The starting design was a helical minibinder of 93 residues, modelled against a head-to-tail stopper protein.

Target sequence: MILDDRPHKLQYLITAPGYEDKNGDYHQGESRWEGDIPCRNVPAGKAEQKQFEDGAVRTYSATIRLDAECREFTVGDRVKLFLSGDIVRECEVKGFHRYQLYAKLWV

Starting binder sequence: SNHKVSKKDLDLLIDILKIVVKVLKDDKDIRNSAKDAIKQSKKAKKAKDIVPYVVAAIDGTNYVIDHADDPKDEGLIAALYLTMMQIMKEFNQ

The two are predicted to dock like this:
């Protein structure tokens, strides 16, 4: 048996900028899931309220531990979690904070 | 594999978790998770098969780490995290 600090995987949604073609027609940018980020999903057990650093109170249902060197995440970003047993969850970021030894997402 | 965790590192984990119980006493879920991790760590020190107790202690410790988010506690939680990581390293050998 191996204990793994980052047993789960995370992807994030990237949307390309929109553009105007030669005919003046606007095209929305395509969205795609990117990344294969090791993480640990930690359920809260129930929906919890928290006041985040921007002063807003938001409800979250889990925290996600990431490497301290991970990319920045912004409130409203979409992430996809690949959990044990082939369970996949799509979540919205409610908060992000970078600590010394790891970073944390609230989703 | 031979799952060995030093009693010294389990004692250190217990000592840090006791500080968590005292300092973070106002958060019932953190306090209870820390108390359970202490209980499981003590069982791991005595057990012939340490696996279920180390797993349970790590679970409770991870709950504390992931839910204790006040910047004033960051040093305490960092110490807890590093101790847990050492125990996991010993366990995984």
């Amino acid at each position: 048996m191996i204990l793994d600090d980052r047993p789960h995987k995370l992807q994030y949604l990237i949307t390309a900028p929109g553009y105007e073609d030669k005919n003046g027609d606007y095209h929305q940018g395509e969205s795609r899931w990117e990344g294969d980020i090791p993480c640990r999903n930690v359920p809260a057990g129930k929906a919890e309220q928290k006041q985040f650093e921007d002063g807003a109170v938001r409800t979250y249902s889990a925290t996600i531990r990431l490497d301290a060197e991970c990319r920045e995440f912004t409130v409203g970003d979409r992430v996809k979690l690949f959990l044990s047993g082939d369970i996949v969850r799509e979540c919205e970021v409610k908060g992000f904070h970078r600590y010394q030894l790891y970073a944390k997402l609230w989703v | 594999s031979n799952h060995k965790v030093s009693k010294k590192d389990l004692d250190l984990l217990i000592d840090i978790l006791k500080i968590v119980v005292k300092v973070l006493k106002d958060d019932k879920d953190i306090r209870n998770s820390a108390k359970d991790a202490i209980k499981q760590s003590k069982k791991a020190k005595k057990a012939k098969d340490i696996v279920p107790y180390v797993v349970a202690a790590i679970d409770g410790t991870n709950y504390v780490i992931d839910h204790a988010d006040d910047p004033k506690d960051e040093g305490l939680i960092a110490a807890l995290y590093l101790t847990m990581m050492q125990i996991m390293k010993e366990f995984n050998q």

The binder sat on the target mainly through its third and fourth helices and the loop between them. Helix 3 and the loop faced strands bearing the target's Lys50, Arg65 and Lys104. Helix 4 ran from the target's Tyr99–Tyr102 loop to its N-terminal stretch, around Leu3 and Asp5.

Each candidate made one or more swaps in the baseline, meaning the best binder so far. All structures here, and all gains, losses and ties, were computed rather than measured.

## Candidate 1: M85Y and N92I

In helix 4, Met85 had rested on the target's Asp5, while Asn92 lay against its Ile2 and Leu3 and hydrogen-bonded to the Leu3 backbone. Once M85Y and N92I were introduced, the predicted interaction weakened, and both were dropped. The new side chains only grazed the target. Isoleucine cannot supply asparagine's side-chain hydrogen bond, a plausible cost, though neither swap was tested alone.

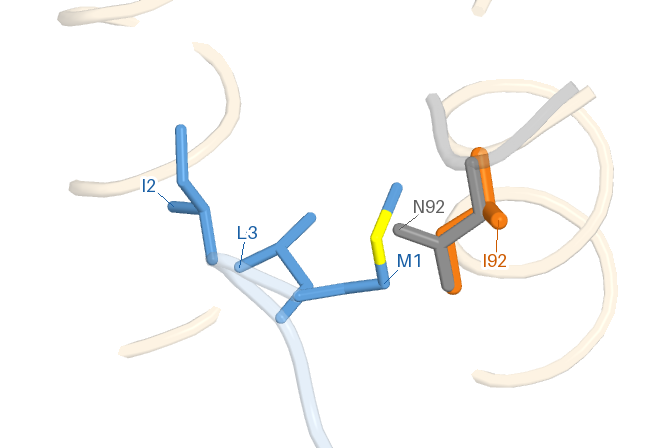
N92I beside target Met1, Ile2 and Leu3, with the old side chain gray, the new one orange and target residues blue. Throughout, dashed lines are the polar contacts of just the one model drawn; the text counts only contacts that most of the models share.

## Candidate 2: I77F

Ile77, in helix 4, had just brushed the target's Tyr102. As far as binding went, I77F was predicted to be beneficial, and it entered the baseline. The ring made similarly faint contact, but the binder's Ala78 now met the target's Gln100 and Leu101, and binder Ala68 gained a backbone hydrogen bond to target Lys104. Phenylalanine may have helped indirectly, by changing how its neighbors sat.

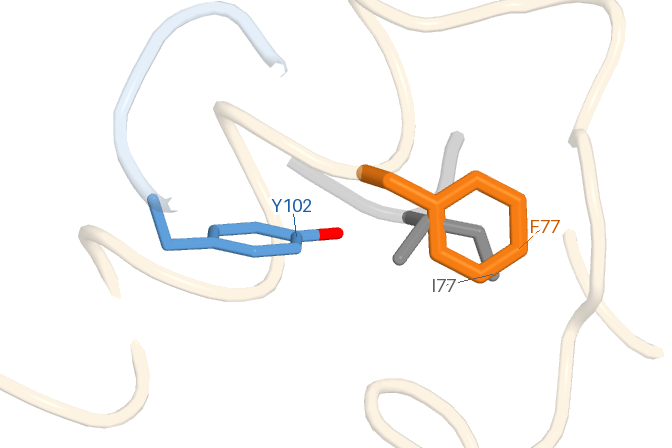
I77F beside target Tyr102.

## Candidate 3: L82Y and M88I

Along helix 4, Leu82 had touched the target's Leu101, and Met88 its Leu3, Asp4 and Asp5. In terms of modelled binding, L82Y and M88I made the binder superior to the baseline, and both were kept. Tyr82 stayed on Leu101, Ile88 retained Leu3 and Asp5, and the binder's Asn62 gained a hydrogen bond to Asp5. The less flexible isoleucine may have suited this spot, but the credit belonged to the pair.

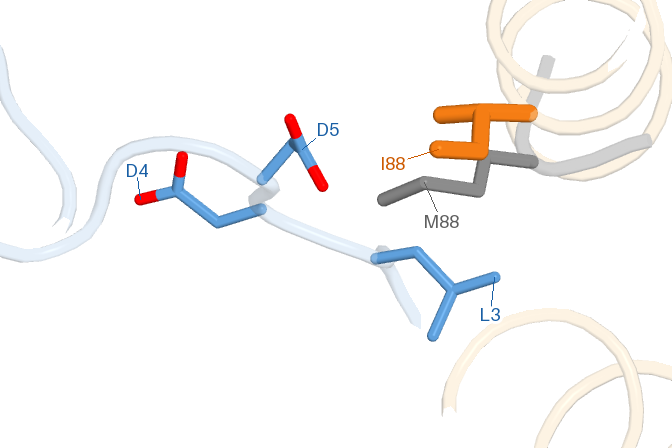
M88I with target Leu3, Asp4 and Asp5.

## Candidate 4: I65F

Ile65, in helix 3, had nestled against the target's Arg65 and Tyr102, with a backbone hydrogen bond to Lys104. I65F seemed to diminish predicted affinity and was set aside. Phenylalanine kept those contacts, but the binder's Asp66 lost its own bond to Lys104, and binder Asp69 left target Trp106. The larger ring probably displaced its neighbors.

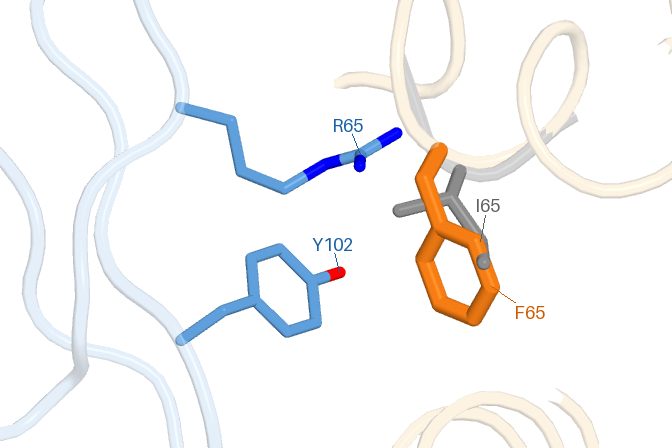
I65F with target Arg65 and Tyr102.

## Candidate 5: D69W

The binder's loop residue Asp69 had formed a salt bridge with the target's Lys50, a backbone hydrogen bond to Tyr99 and a contact with Trp106. With D69W, the binder ranked far below the baseline in predicted binding, and the swap was discarded. Tryptophan lay against the target's Lys50, His97 and Trp106 but made neither polar link. Added surface apparently could not replace an acid near lysines.

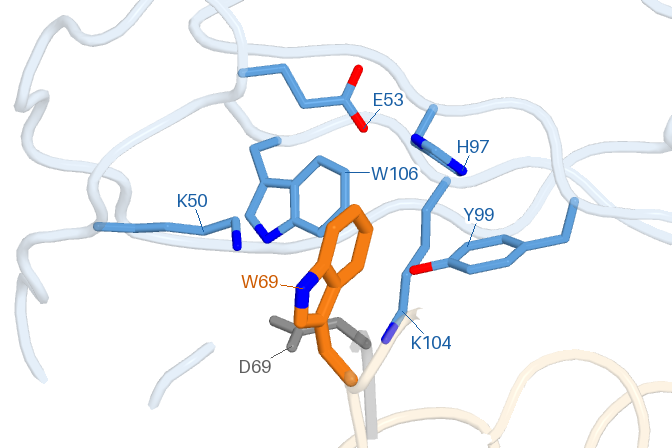
D69W among target Lys50, Glu53, His97, Tyr99, Lys104 and Trp106.

## Candidate 6: D66W

Asp66, in helix 3, had formed salt bridges with the target's Arg40 and Arg65, touched Val42 and made a backbone hydrogen bond to Lys104. Once D66W was introduced, the computed interaction weakened sharply, so aspartate stayed. Tryptophan reached the same residues without the salt bridges. Putting a bulky, neutral ring beside the arginines was the likely cost.

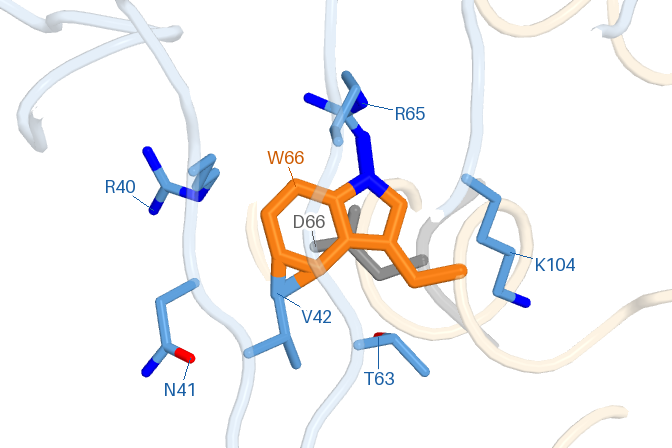
D66W among target Arg40, Asn41, Val42, Thr63, Arg65 and Lys104.

## Candidate 7: M84R

Met84, in helix 4, had only skimmed the target's Asp5 and Arg65. As far as predicted binding went, M84R was neutral, and it was not adopted. Arginine formed a salt bridge with Asp5 but brought positive charge near Arg65, while the binder's Asn62 lost its bond to Asp5. These effects may have cancelled.

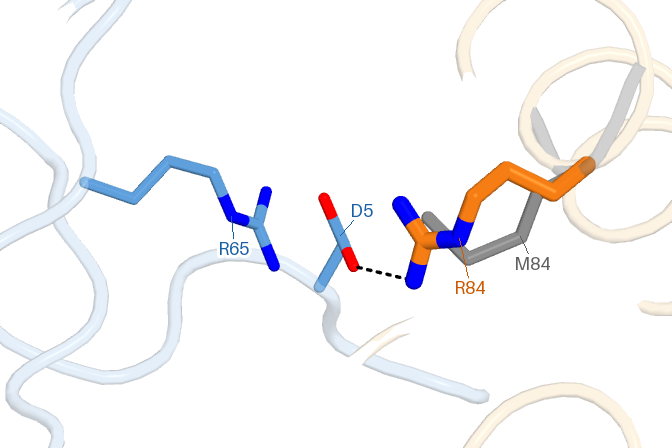
M84R with target Asp5 and Arg65.

## Candidate 8: A78H

Ala78, in helix 4, had sat against the target's Gln100 and Leu101. In terms of expected binding, A78H made the binder far inferior to the baseline, and it was rejected. Histidine kept both contacts and even hydrogen-bonded to Gln100, yet the binder's Asp69 lost its links to target Lys50 and Tyr99, and binder Ile65 its bond to target Lys104. The extra bulk probably pried the adjoining interface apart.

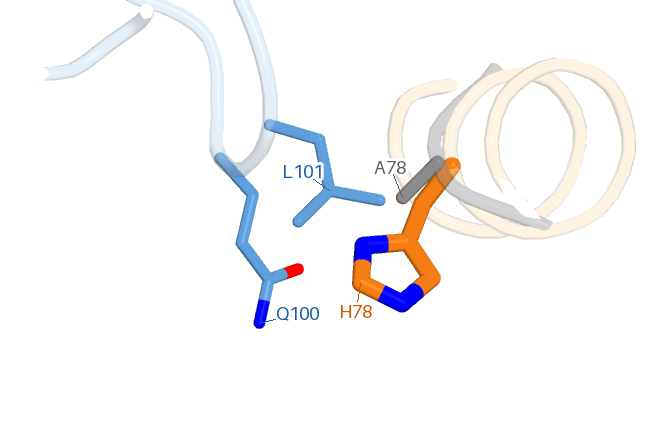
A78H beside target Gln100 and Leu101.

## Candidate 9: M84K

The binder's Met84 still lay at the fringe of the target's Asp5 and Arg65. M84K seemed to enhance predicted affinity, and it joined the baseline. Lysine bridged to Asp5 despite the nearby Arg65, and the binder's Asp69 and Asp70 gained salt bridges with target Lys104 and Lys50, respectively. Arginine had made the same direct contacts, so these did not explain the difference; perhaps lysine's smaller charged tip fitted more easily.

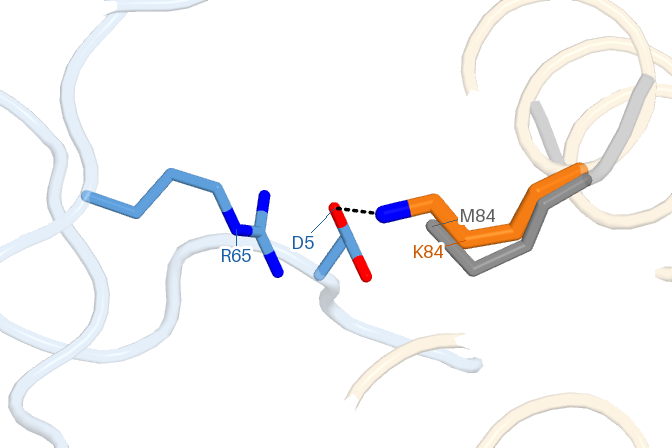
M84K with target Asp5 and Arg65.

## Candidate 10: I65Y

In this baseline, the binder's Ile65 touched the target's Tyr102 and retained its backbone bond to Lys104. With I65Y, the binder ranked below the baseline in modelled binding, so isoleucine remained. Tyrosine added contact with target Arg65, but the binder's Asn62 lost its hydrogen bond to that arginine, and binder Asp70 lost its salt bridge. As with phenylalanine, a ring appeared to disturb nearby polar contacts.

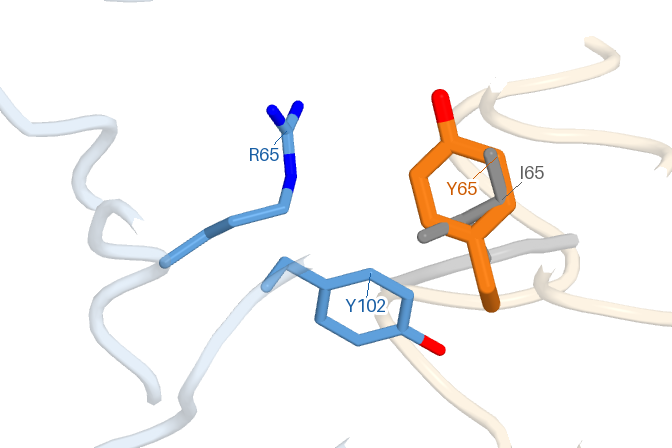
I65Y with target Arg65 and Tyr102.

## Candidate 11: N62L and Y81E

Asn62, in helix 3, had hydrogen-bonded to the target's Asp5 and Arg65, while Tyr81, in helix 4, lay across its Arg65, Leu101 and Tyr102. Once N62L and Y81E were introduced, the modelled interaction weakened, and neither was kept. Leucine made only glancing contacts. Glutamate still met Leu101 and Tyr102 and formed salt bridges with target Arg6 and Arg65, but approached the negative Asp5. Lost hydrogen bonds, repulsion or the missing ring could each have contributed.

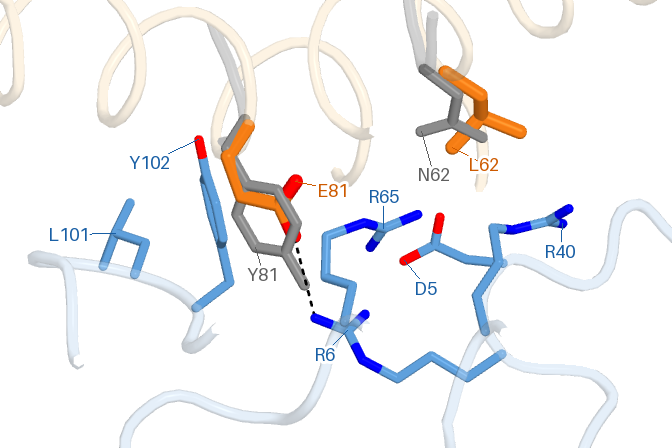
Y81E and N62L among target Asp5, Arg6, Arg40, Arg65, Leu101 and Tyr102.

## Candidate 12: Y81L

The binder's Tyr81, spanning target Arg65, Leu101 and Tyr102, was next changed alone. As far as binding went, Y81L was predicted to be strongly detrimental, and it was dropped. Leucine reached Leu101 and Tyr102 but not Arg65. Engaging that arginine seemed important, which would also fit the milder loss in the candidate carrying glutamate here.

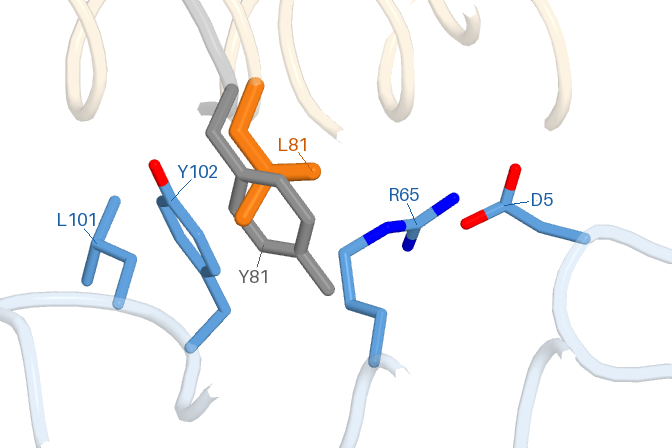
Y81L with target Asp5, Arg65, Leu101 and Tyr102.

## Candidate 13: D66N

The binder's Asp66 now had a salt bridge with target Arg65, along with its Val42 contact and backbone bond to Lys104. In terms of computed binding, D66N made the binder inferior to the baseline, and it was not retained. Asparagine kept these partners but offered Arg65 a hydrogen bond in place of the salt bridge. Because the shape hardly changed, the result pointed to the charge itself.

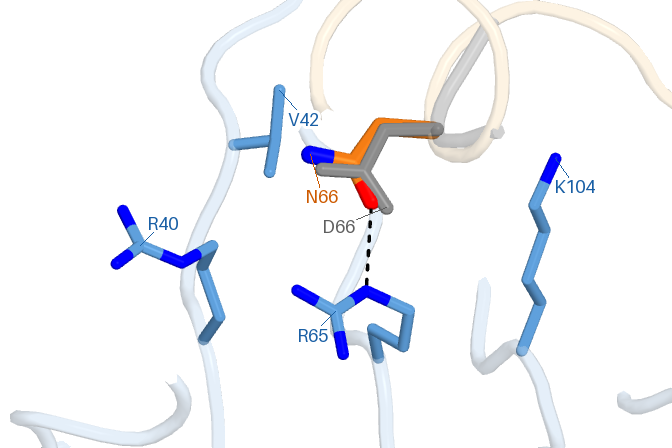
D66N with target Arg40, Val42, Arg65 and Lys104.

## Candidate 14: G75Q

Gly75, in helix 4, had made marginal contact with the target's Gln100. G75Q seemed to leave predicted affinity intact, and the baseline stood. Glutamine also did no more than graze Gln100, suggesting room for a side chain but little for it to grip.

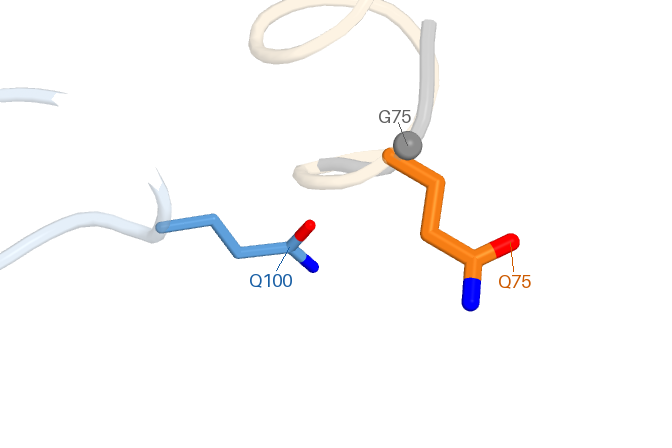
G75Q near target Gln100.

## Candidate 15: K84A

The binder's Lys84 had paired with the target's Asp5, close to Arg65. With K84A, the binder ranked below the baseline in expected affinity, so lysine stayed. Alanine made no lasting contact with the target, and the binder's Asn62 also lost its bond to Asp5. This supported the idea that lysine contributed something of its own beyond replacing methionine.

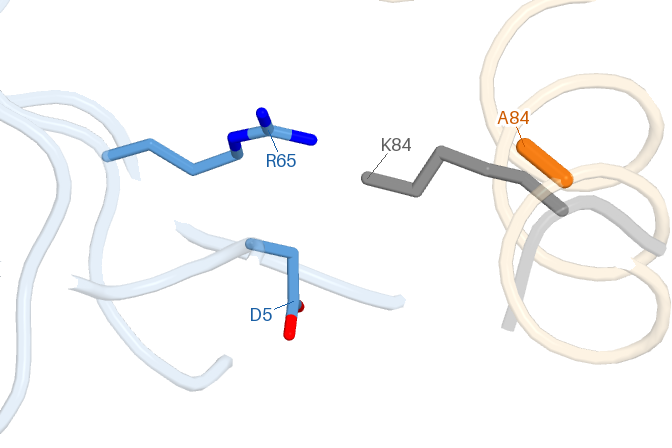
K84A with target Asp5 and Arg65.

## Candidate 16: D69Y

The binder's Asp69 now formed a salt bridge with target Lys104, while keeping its backbone bond to Tyr99 and contact with Trp106. Once D69Y was introduced, the predicted interaction weakened, and the swap was abandoned. Tyrosine merely leaned on Tyr99, and binder Asp70 lost its bridge to target Lys50. As with tryptophan, an aromatic ring seemed a poor substitute for the acid.

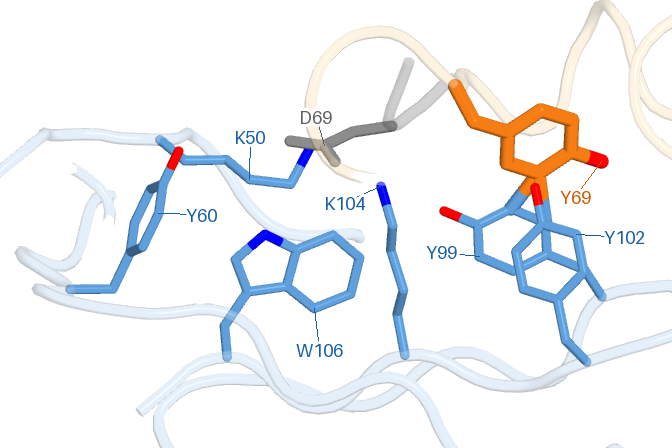
D69Y among target Lys50, Tyr60, Tyr99, Tyr102, Lys104 and Trp106.

## Candidate 17: L12K

Leu12, in helix 1, had no consistent partner on the target. As far as modelled binding went, L12K was neutral, and it was not carried forward. Lysine found no partner either, presumably because the position lay away from the interface.

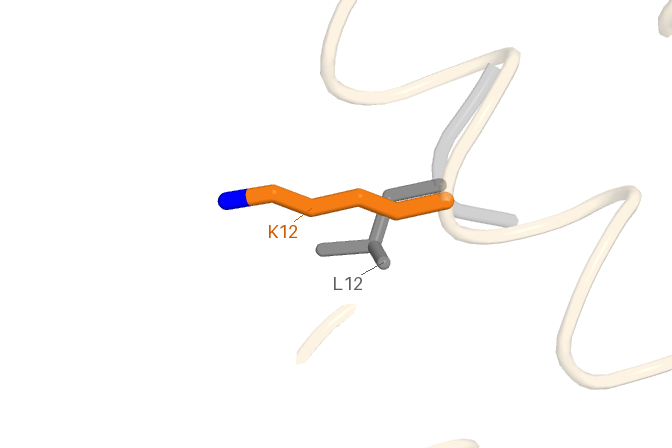
L12K, with no target residue near enough to be drawn.

## Candidate 18: V51A

Val51, in helix 3, had lightly brushed the target's Met1. In terms of predicted binding, V51A left the binder on par with the baseline, which was retained. Alanine brushed Met1 too, while binder Phe91 gained contact with that residue and binder His3 lost a hydrogen bond to it. Valine's extra bulk apparently mattered little here.

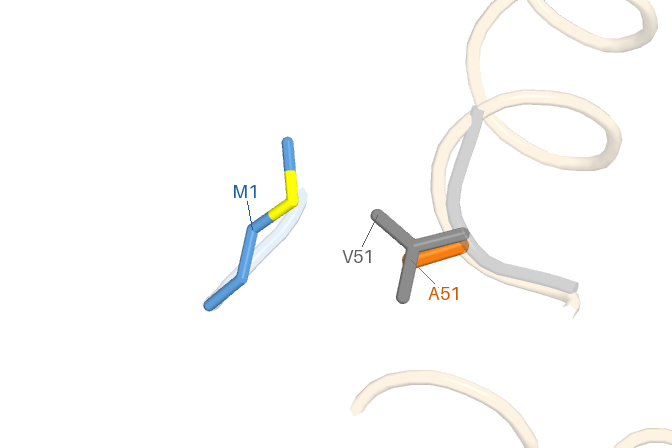
V51A near target Met1.

## The resulting design

The best design was candidate 9, which carried I77F, L82Y, M84K and M88I. Its predicted binding was far better than that of the starting design, and its interface was modelled with confidence.

Final binder sequence: SNHKVSKKDLDLLIDILKIVVKVLKDDKDIRNSAKDAIKQSKKAKKAKDIVPYVVAAIDGTNYVIDHADDPKDEGLFAALYYTKMQIIKEFNQ

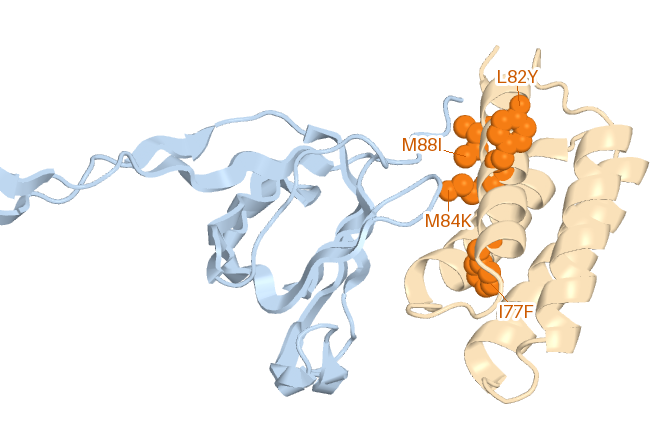
The whole final complex, with the target pale blue, the binder pale orange and side chains that differ from the start as orange spheres.

## What the target wants

The predictions favored acids facing the target's basic strands: binder Asp66 against target Arg65, and binder Asp69 and Asp70 near target Lys104 and Lys50. Opposite the target's Asp5, they preferred lysine at binder position 84 over methionine or alanine, whereas arginine brought no gain. The binder's Asn62 linked target Asp5 and Arg65, though its contribution was never isolated.

Around the target's Leu101 and Tyr102, size appeared decisive. The favored binder residues were a small alanine at 78, isoleucine at 65 and a tyrosine at 81 that also reached target Arg65. Phenylalanine helped at 77, as did tyrosine at 82 together with isoleucine at 88. The binder's Met85 and Asn92 held the target's N-terminal stretch, and replacing them jointly was unfavorable, while the swaps at 12, 51 and 75 made little difference.

The predictions argued against removing the binder's negative charge at 66 or 69, trading its tyrosine at 81 for leucine, or putting rings at 65 or 78, where local contacts survived but neighboring polar links were lost.